Minibinder design against the Mu-like prophage protein Com

Target, Com from Bacillota (possibly a single domain of the protein): MNKERTELNKGNVIEIRCKKCNKLMMEYFVCGDDSAVALQNIGIKCDRCKRVMMLKKYSEGMMKEHSENGTFRI

Starting binder, 76 residues: GKKPTYYVFIQYDKKSGKYLVIFGEAYEEEDYENMKEEVYNTLEEAEAAVKRIADEYYREKGVEVSVGPFSYYLNQ

Folding the sequences together gives this model.
Amino acid sequence: MNKERTELNKGNVIEIRCKKCNKLMMEYFVCGDDSAVALQNIGIKCDRCKRVMMLKKYSEGMMKEHSENGTFRI
Amino acid sequence: GKKPTYYVFIQYDKKSGKYLVIFGEAYEEEDYENMKEEVYNTLEEAEAAVKRIADEYYREKGVEVSVGPFSYYLNQ
């Protein structure tokens, strides 16, 4: 049986990864409301490449729009 | 020029079991490669450091520091 997906990878999870080294930094569990504020004023340091990032404000819809195969790279 | 946000947040480092206090000037749409870092054994100590850092910025530079929520979501 072929199990190819045509939607977000895993369906209920968006992986948040470092855009420079691809290290998985966080998993966001989709609630199904595009207008829901998902991340606000979050500071994060990638433990591999040592980049420090500030995520000002992202809605669930924004993360979906900018994701590829269930992965949002920052 | 561009005005920075003075930012501080705490991140738990699962490998060391320590609390990192990361702070400095943050510019929108930029990586914050020059942020300063202090390391503490307990969350209580890290929280005290955040307060001290905010007070120092206010006293020395006349600016208010934005405090981010505690971040422990790193997958290590």

The site lies mostly on the target's strands, around M25 to Y28, A38 to C46 and K50 to L55. In the starting complex, binder Y7, F9 and Q11 sit on the first strand and face target N41 to K45, while binder loops reach toward target V52 and M26. All structures and binding outcomes here are computed predictions, and none has been measured. Each mutant is made from the template, the best design so far, and compared with it.

1. Q11->N. Binder Q11 rests against target K45 and hydrogen bonds to its backbone. The predicted effect on binding is unfavorable, and the mutant cannot be placed reliably on the target. Asparagine keeps the amide but is a methylene shorter, so it may fail to reach that backbone.

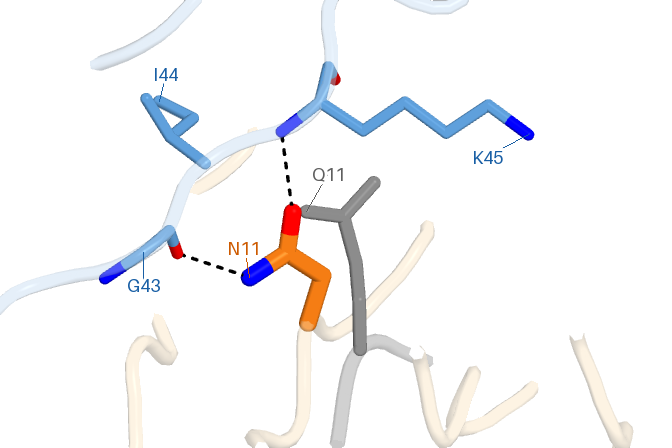
Q11->N beside target G43, I44 and K45, with the old side chain gray, the new one orange and target residues blue. Dashes in these pictures mark polar contacts in a single prediction; a bond that most other predictions lack is treated as absent in the text.

2. Y32->W. Binder Y32, in a loop, forms a main-chain hydrogen bond with target V52 and lies against V52, M53 and M54. The variant is predicted to bind about as strongly as the template. Tryptophan keeps the bond and the packing except at M53, so the larger ring seems to add nothing.

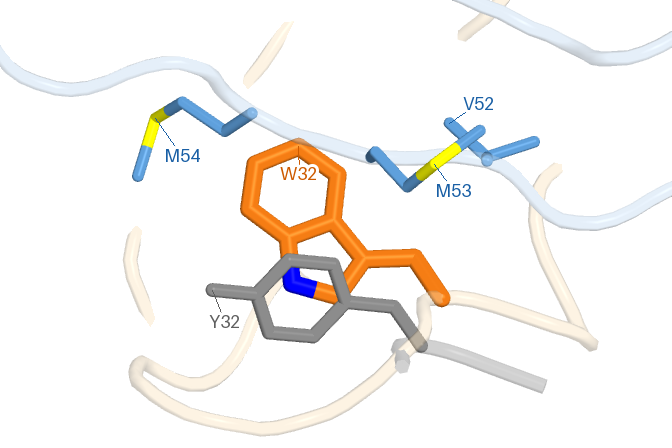
Y32->W beside target V52, M53 and M54.

3. P69->Q and S71->N. In the binder's C-terminal loop, P69 touches target N41 and I42, and S71 hydrogen bonds to the backbone of target G43. Against the template, predicted binding is equivalent. Q69 pairs its backbone with target N41, but N71 finds no lasting contact, so gain and loss may cancel.

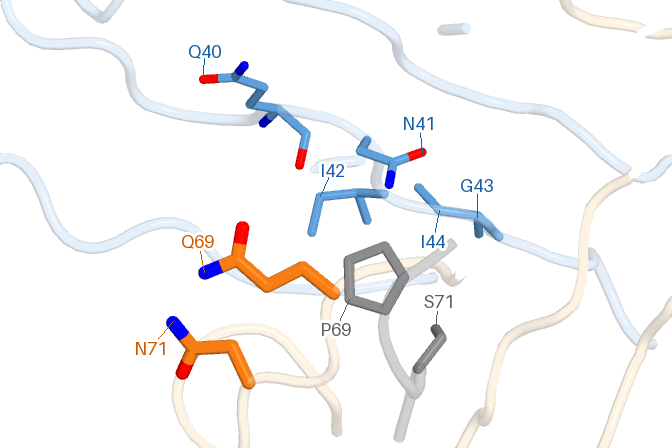
P69->Q and S71->N along target Q40 to I44.

4. F9->W and A26->N. Binder F9 sits against target G43, I44 and V52, and A26, on the second strand, grazes target M54. The pair is predicted to underperform the template, with no dependable binding mode. Tryptophan may be too bulky, or asparagine too polar beside methionine; their effects cannot be separated.

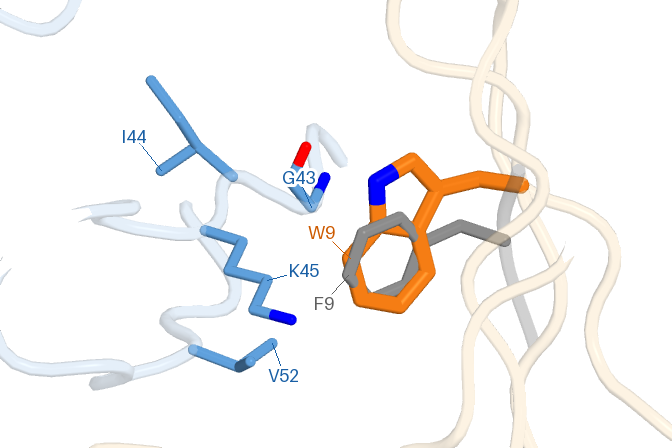
F9->W beside target G43, I44, K45 and V52.

5. Q76->R. The binder's last residue only brushes target K23. The computed effect on binding is essentially nil. Arginine makes no steady contact, even with target D47 nearby, perhaps because the chain end is mobile. The starting design remains the template.

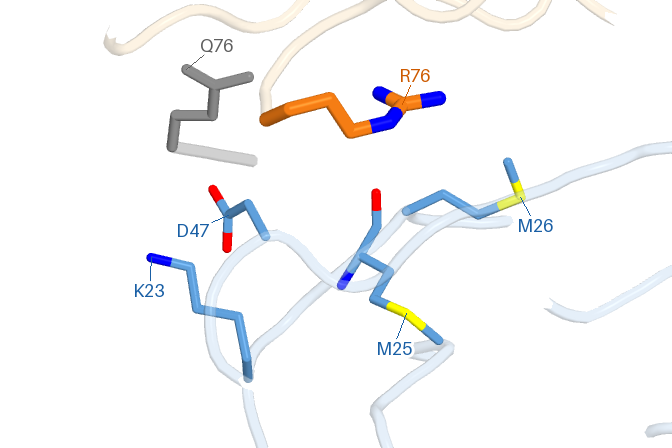
Q76->R near target K23, M25, M26 and D47.

6. E28->W, D31->N and Q76->M. Binder E28, in a loop, has no stable partner, D31 forms salt bridges with target K20 and R51, and Q76 brushes target K23. This variant is predicted to bind more strongly, and it becomes the template. W28 lies against target N41, M54, L55 and K56; N31 gives up the salt bridges and rests on target R51 and M53; M76 grazes target D47. Binder E29 gains hydrogen bonds to target Y58 and the backbone of M54 and K56, although Y7 and Y32 lose some packing. The tryptophan plausibly covers nonpolar surface and settles the loop, but no substitution is tested alone.

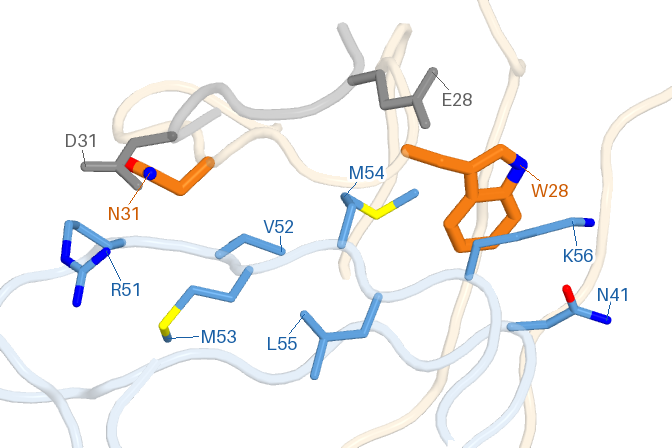
E28->W and D31->N beside target N41 and R51 to K56.

7. E30->Y. Binder E30 shares a main-chain hydrogen bond with target M54. Compared with the template, predicted binding is far weaker, and no reliable complex emerges. Tyrosine could make the same backbone bond, so the contacts leave this unexplained; the ring may disturb the loop.

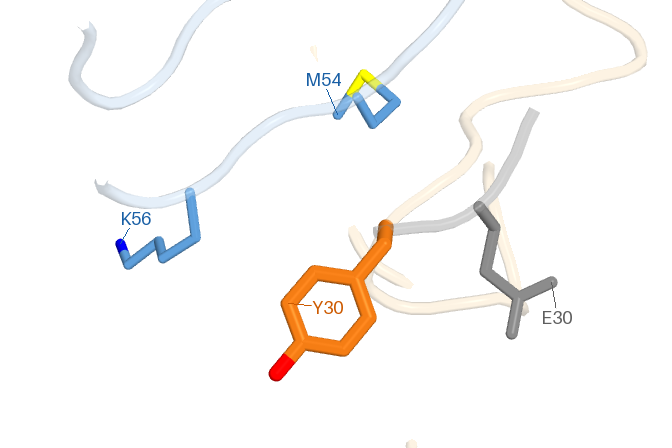
E30->Y laid onto the template's pose, near target M54 and K56.

8. F9->H. Binder F9 still covers target G43, I44 and V52. The mutant is predicted to fall far below the template, and its position on the target is uncertain. A smaller, polar ring probably suits this nonpolar patch poorly.

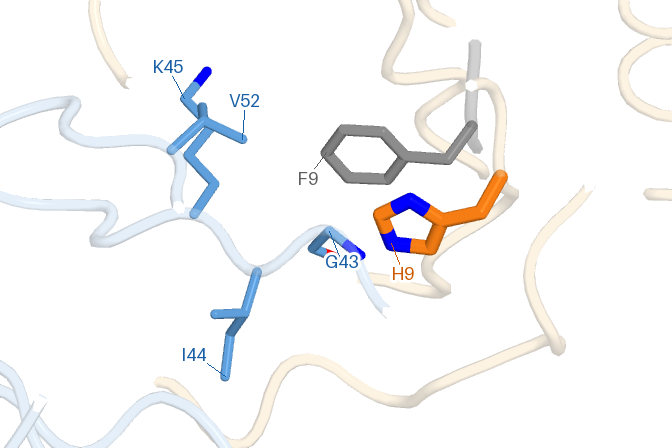
F9->H beside target G43, I44, K45 and V52.

9. E29->D. Binder E29 hydrogen bonds to the backbone of target M54 and K56, and both bonds to and leans on target Y58. The predicted effect is neutral, and the template is unchanged. Aspartate preserves the hydrogen bonds but loses the packing on Y58, while binder Y7 picks up target I42. The shorter acid apparently still reaches its partners.

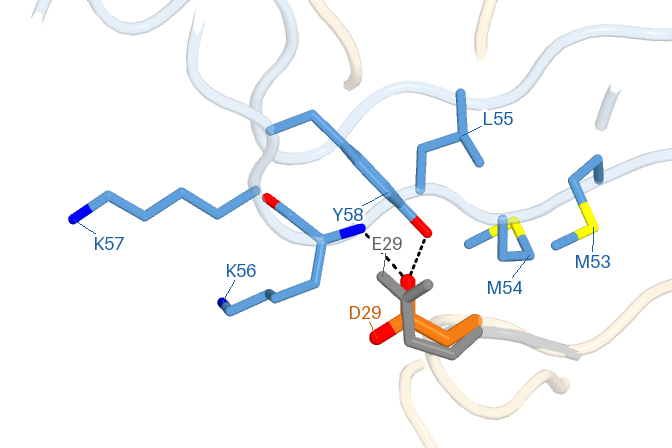
E29->D beside target M53 to Y58.

10. P69->Q and S71->N, now on the template containing W28. Here binder P69 only skims target Q40, N41 and I42, and S71 skims target G43. The variant is predicted to bind more strongly and is carried forward. Q69 again pairs with the backbone of target N41, as proline cannot do as a donor, and N71 now bonds to the target's G43 backbone and touches M26. Binder T5 gains packing on target M54, and Y7 and N31 bond to target N41 and R51 respectively, while E30 and Y32 loosen from M54. Unlike in mutant 3, the old residues had little to lose, which may explain the difference.

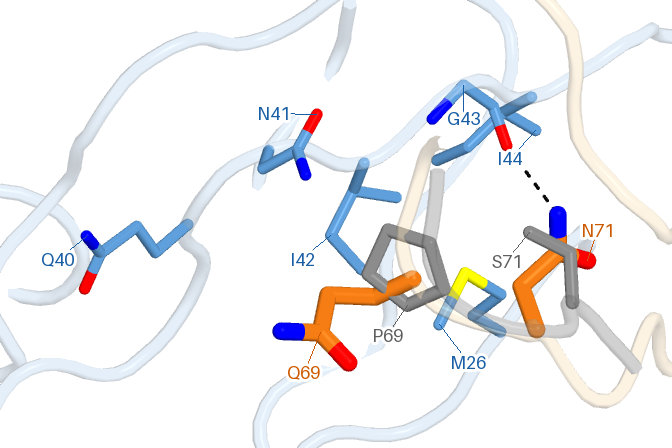
P69->Q and S71->N beside target M26 and Q40 to I44.

11. E29->D, on the new template. Binder E29 has the same hydrogen bonds as before and rests on target L55 and Y58. Against the template, predicted binding is stronger, so D29 is kept. It retains the bonds and the Y58 packing. Elsewhere, binder Q69 and N75 bond to the backbone of target Q40 and M25 respectively, N71 shifts from target M26 to I42, and L74 leaves M26. Given the neutral mutant 9, the benefit seems to depend on the rest of the binder; local contacts do not explain it.

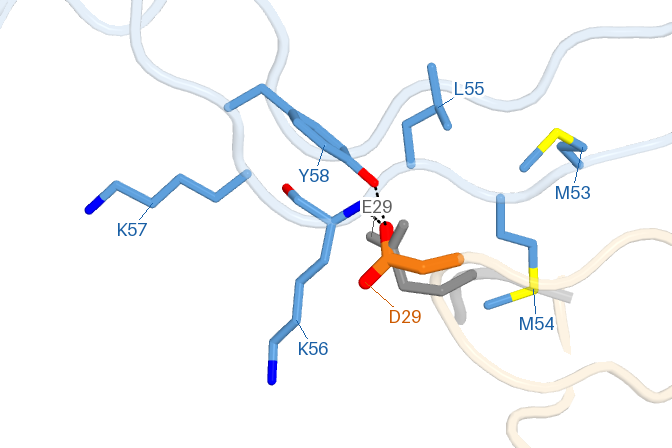
E29->D beside target M53 to Y58.

12. F9->E. Binder F9 lies on target G43, I44 and V52. The mutant is predicted to underperform the template by a wide margin, with no trustworthy placement. Glutamate would replace the ring with a charge on a nonpolar surface, which is likely costly.

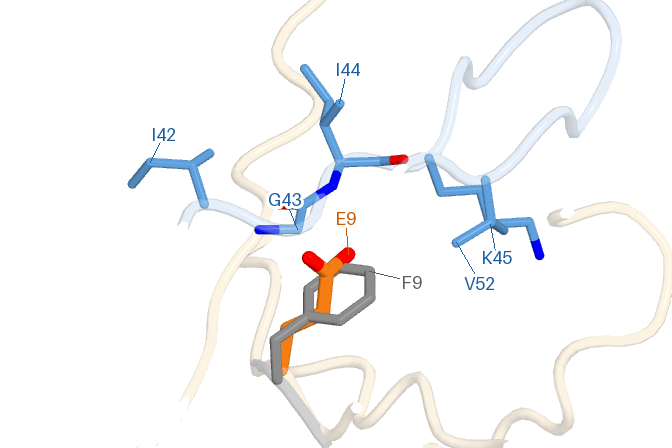
F9->E laid onto the template's pose, beside target I42 to K45 and V52.

13. F9->M. Binder F9 has the same partners, target G43, I44 and V52. The computed effect on binding is strongly unfavorable, and the binding mode is unresolved. Methionine is nonpolar but flexible. With the tryptophan, histidine and glutamate mutants, this suggests that phenylalanine's size and flat shape matter as well as its hydrophobicity.

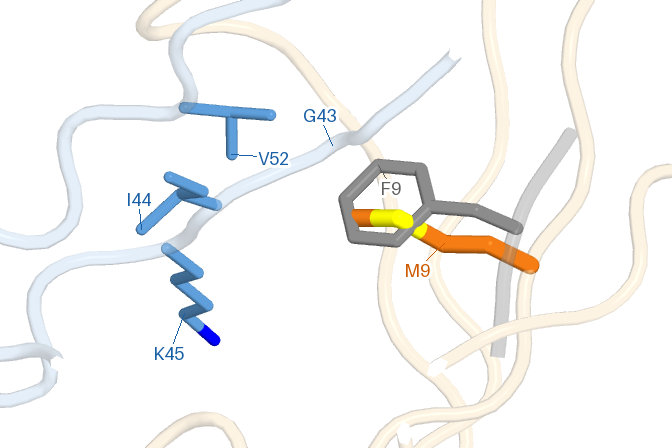
F9->M beside target G43, I44, K45 and V52.

14. Q11->E, N31->F and V67->Y. Binder Q11 bonds to the backbone of target K45, N31 rests on target R51 and M53, and the backbone of V67 bonds to target N41. The variant is expected to bind much less strongly, and no credible complex is found. Glutamate lacks glutamine's side-chain hydrogen bond donor, which would fit mutant 1, but either new ring could also be responsible.

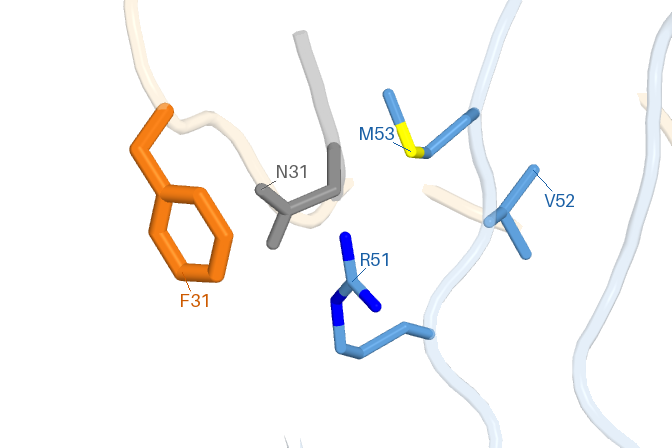
N31->F laid onto the template's pose, beside target R51, V52 and M53.

15. Y7->H, E30->R and E33->K. Binder Y7 hydrogen bonds to target N41 and G43 and lies against G43 and M54, E30 grazes target V52 to M54, and E33 forms a salt bridge with target K20. Relative to the template, predicted binding is weaker. H7 keeps only the M54 packing, R30 remains peripheral, and K33 loses the salt bridge, just skimming target C49 and K50. Binder T5 and A26 leave target M54 as F9 reaches it, and the tail shifts. The lost polar contacts and added positive charge near target lysines are plausible causes, though none is isolated.

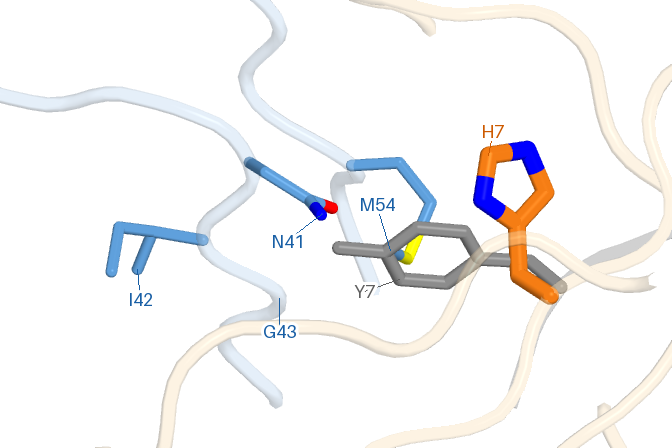
Y7->H beside target N41, I42, G43 and M54.

16. S66->E. Binder S66, in a loop, makes no persistent contact with the target. The mutant is predicted to outperform the template and replaces it. E66 hydrogen bonds to target N41, presumably thanks to its longer reach. Binder Y73 gains packing on target E27 and Y28, while Q69 loses its bond to target Q40.

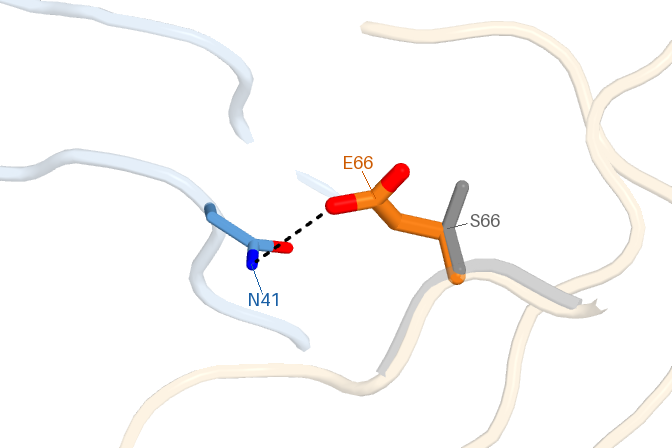
S66->E beside target N41.

The best design is mutant 16, which carries E28->W, E29->D, D31->N, S66->E, P69->Q, S71->N and Q76->M. It has a confidently modelled interface and is predicted to bind far better than the starting design.

Final sequence: GKKPTYYVFIQYDKKSGKYLVIFGEAYWDENYENMKEEVYNTLEEAEAAVKRIADEYYREKGVEVEVGQFNYYLNM

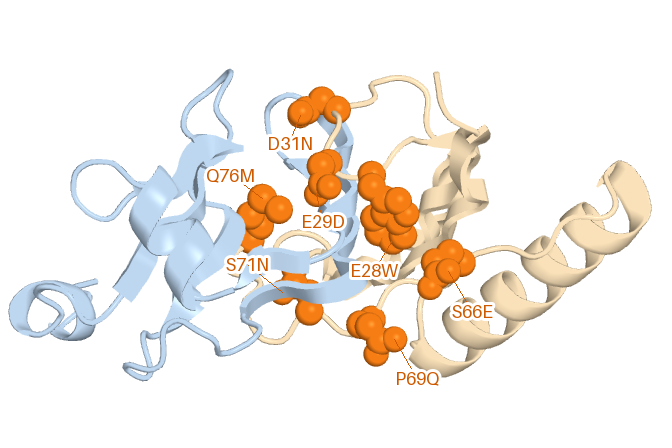
The final complex, with the target pale blue, the binder pale orange and side chains that differ from the start as orange spheres.

The predictions favor a binder that keeps its first strand intact: phenylalanine at 9 on target G43, I44 and V52, glutamine at 11 reaching the target's K45 backbone, and probably tyrosine at 7 bonding to target N41 and G43. In the loop that follows the second strand, they favor a large aromatic at 28 over target M54 and L55, though this was only tested alongside other changes, and an acid at 29 bonding to target K56 and Y58. Position 32 accepts tyrosine or tryptophan. Target N41 appears to welcome hydrogen bonds from glutamate at binder position 66 and the backbone at 67 and 69, while the binder's tail, Y73 to M76, lies along target M25 to Y28 and I44.

The predictions argue against replacing F9, shortening Q11 or putting tyrosine at 30 and, less certainly, against adding positive charge at 30 and 33. They also suggest that a neutral substitution is worth retesting once other parts of the interface have changed.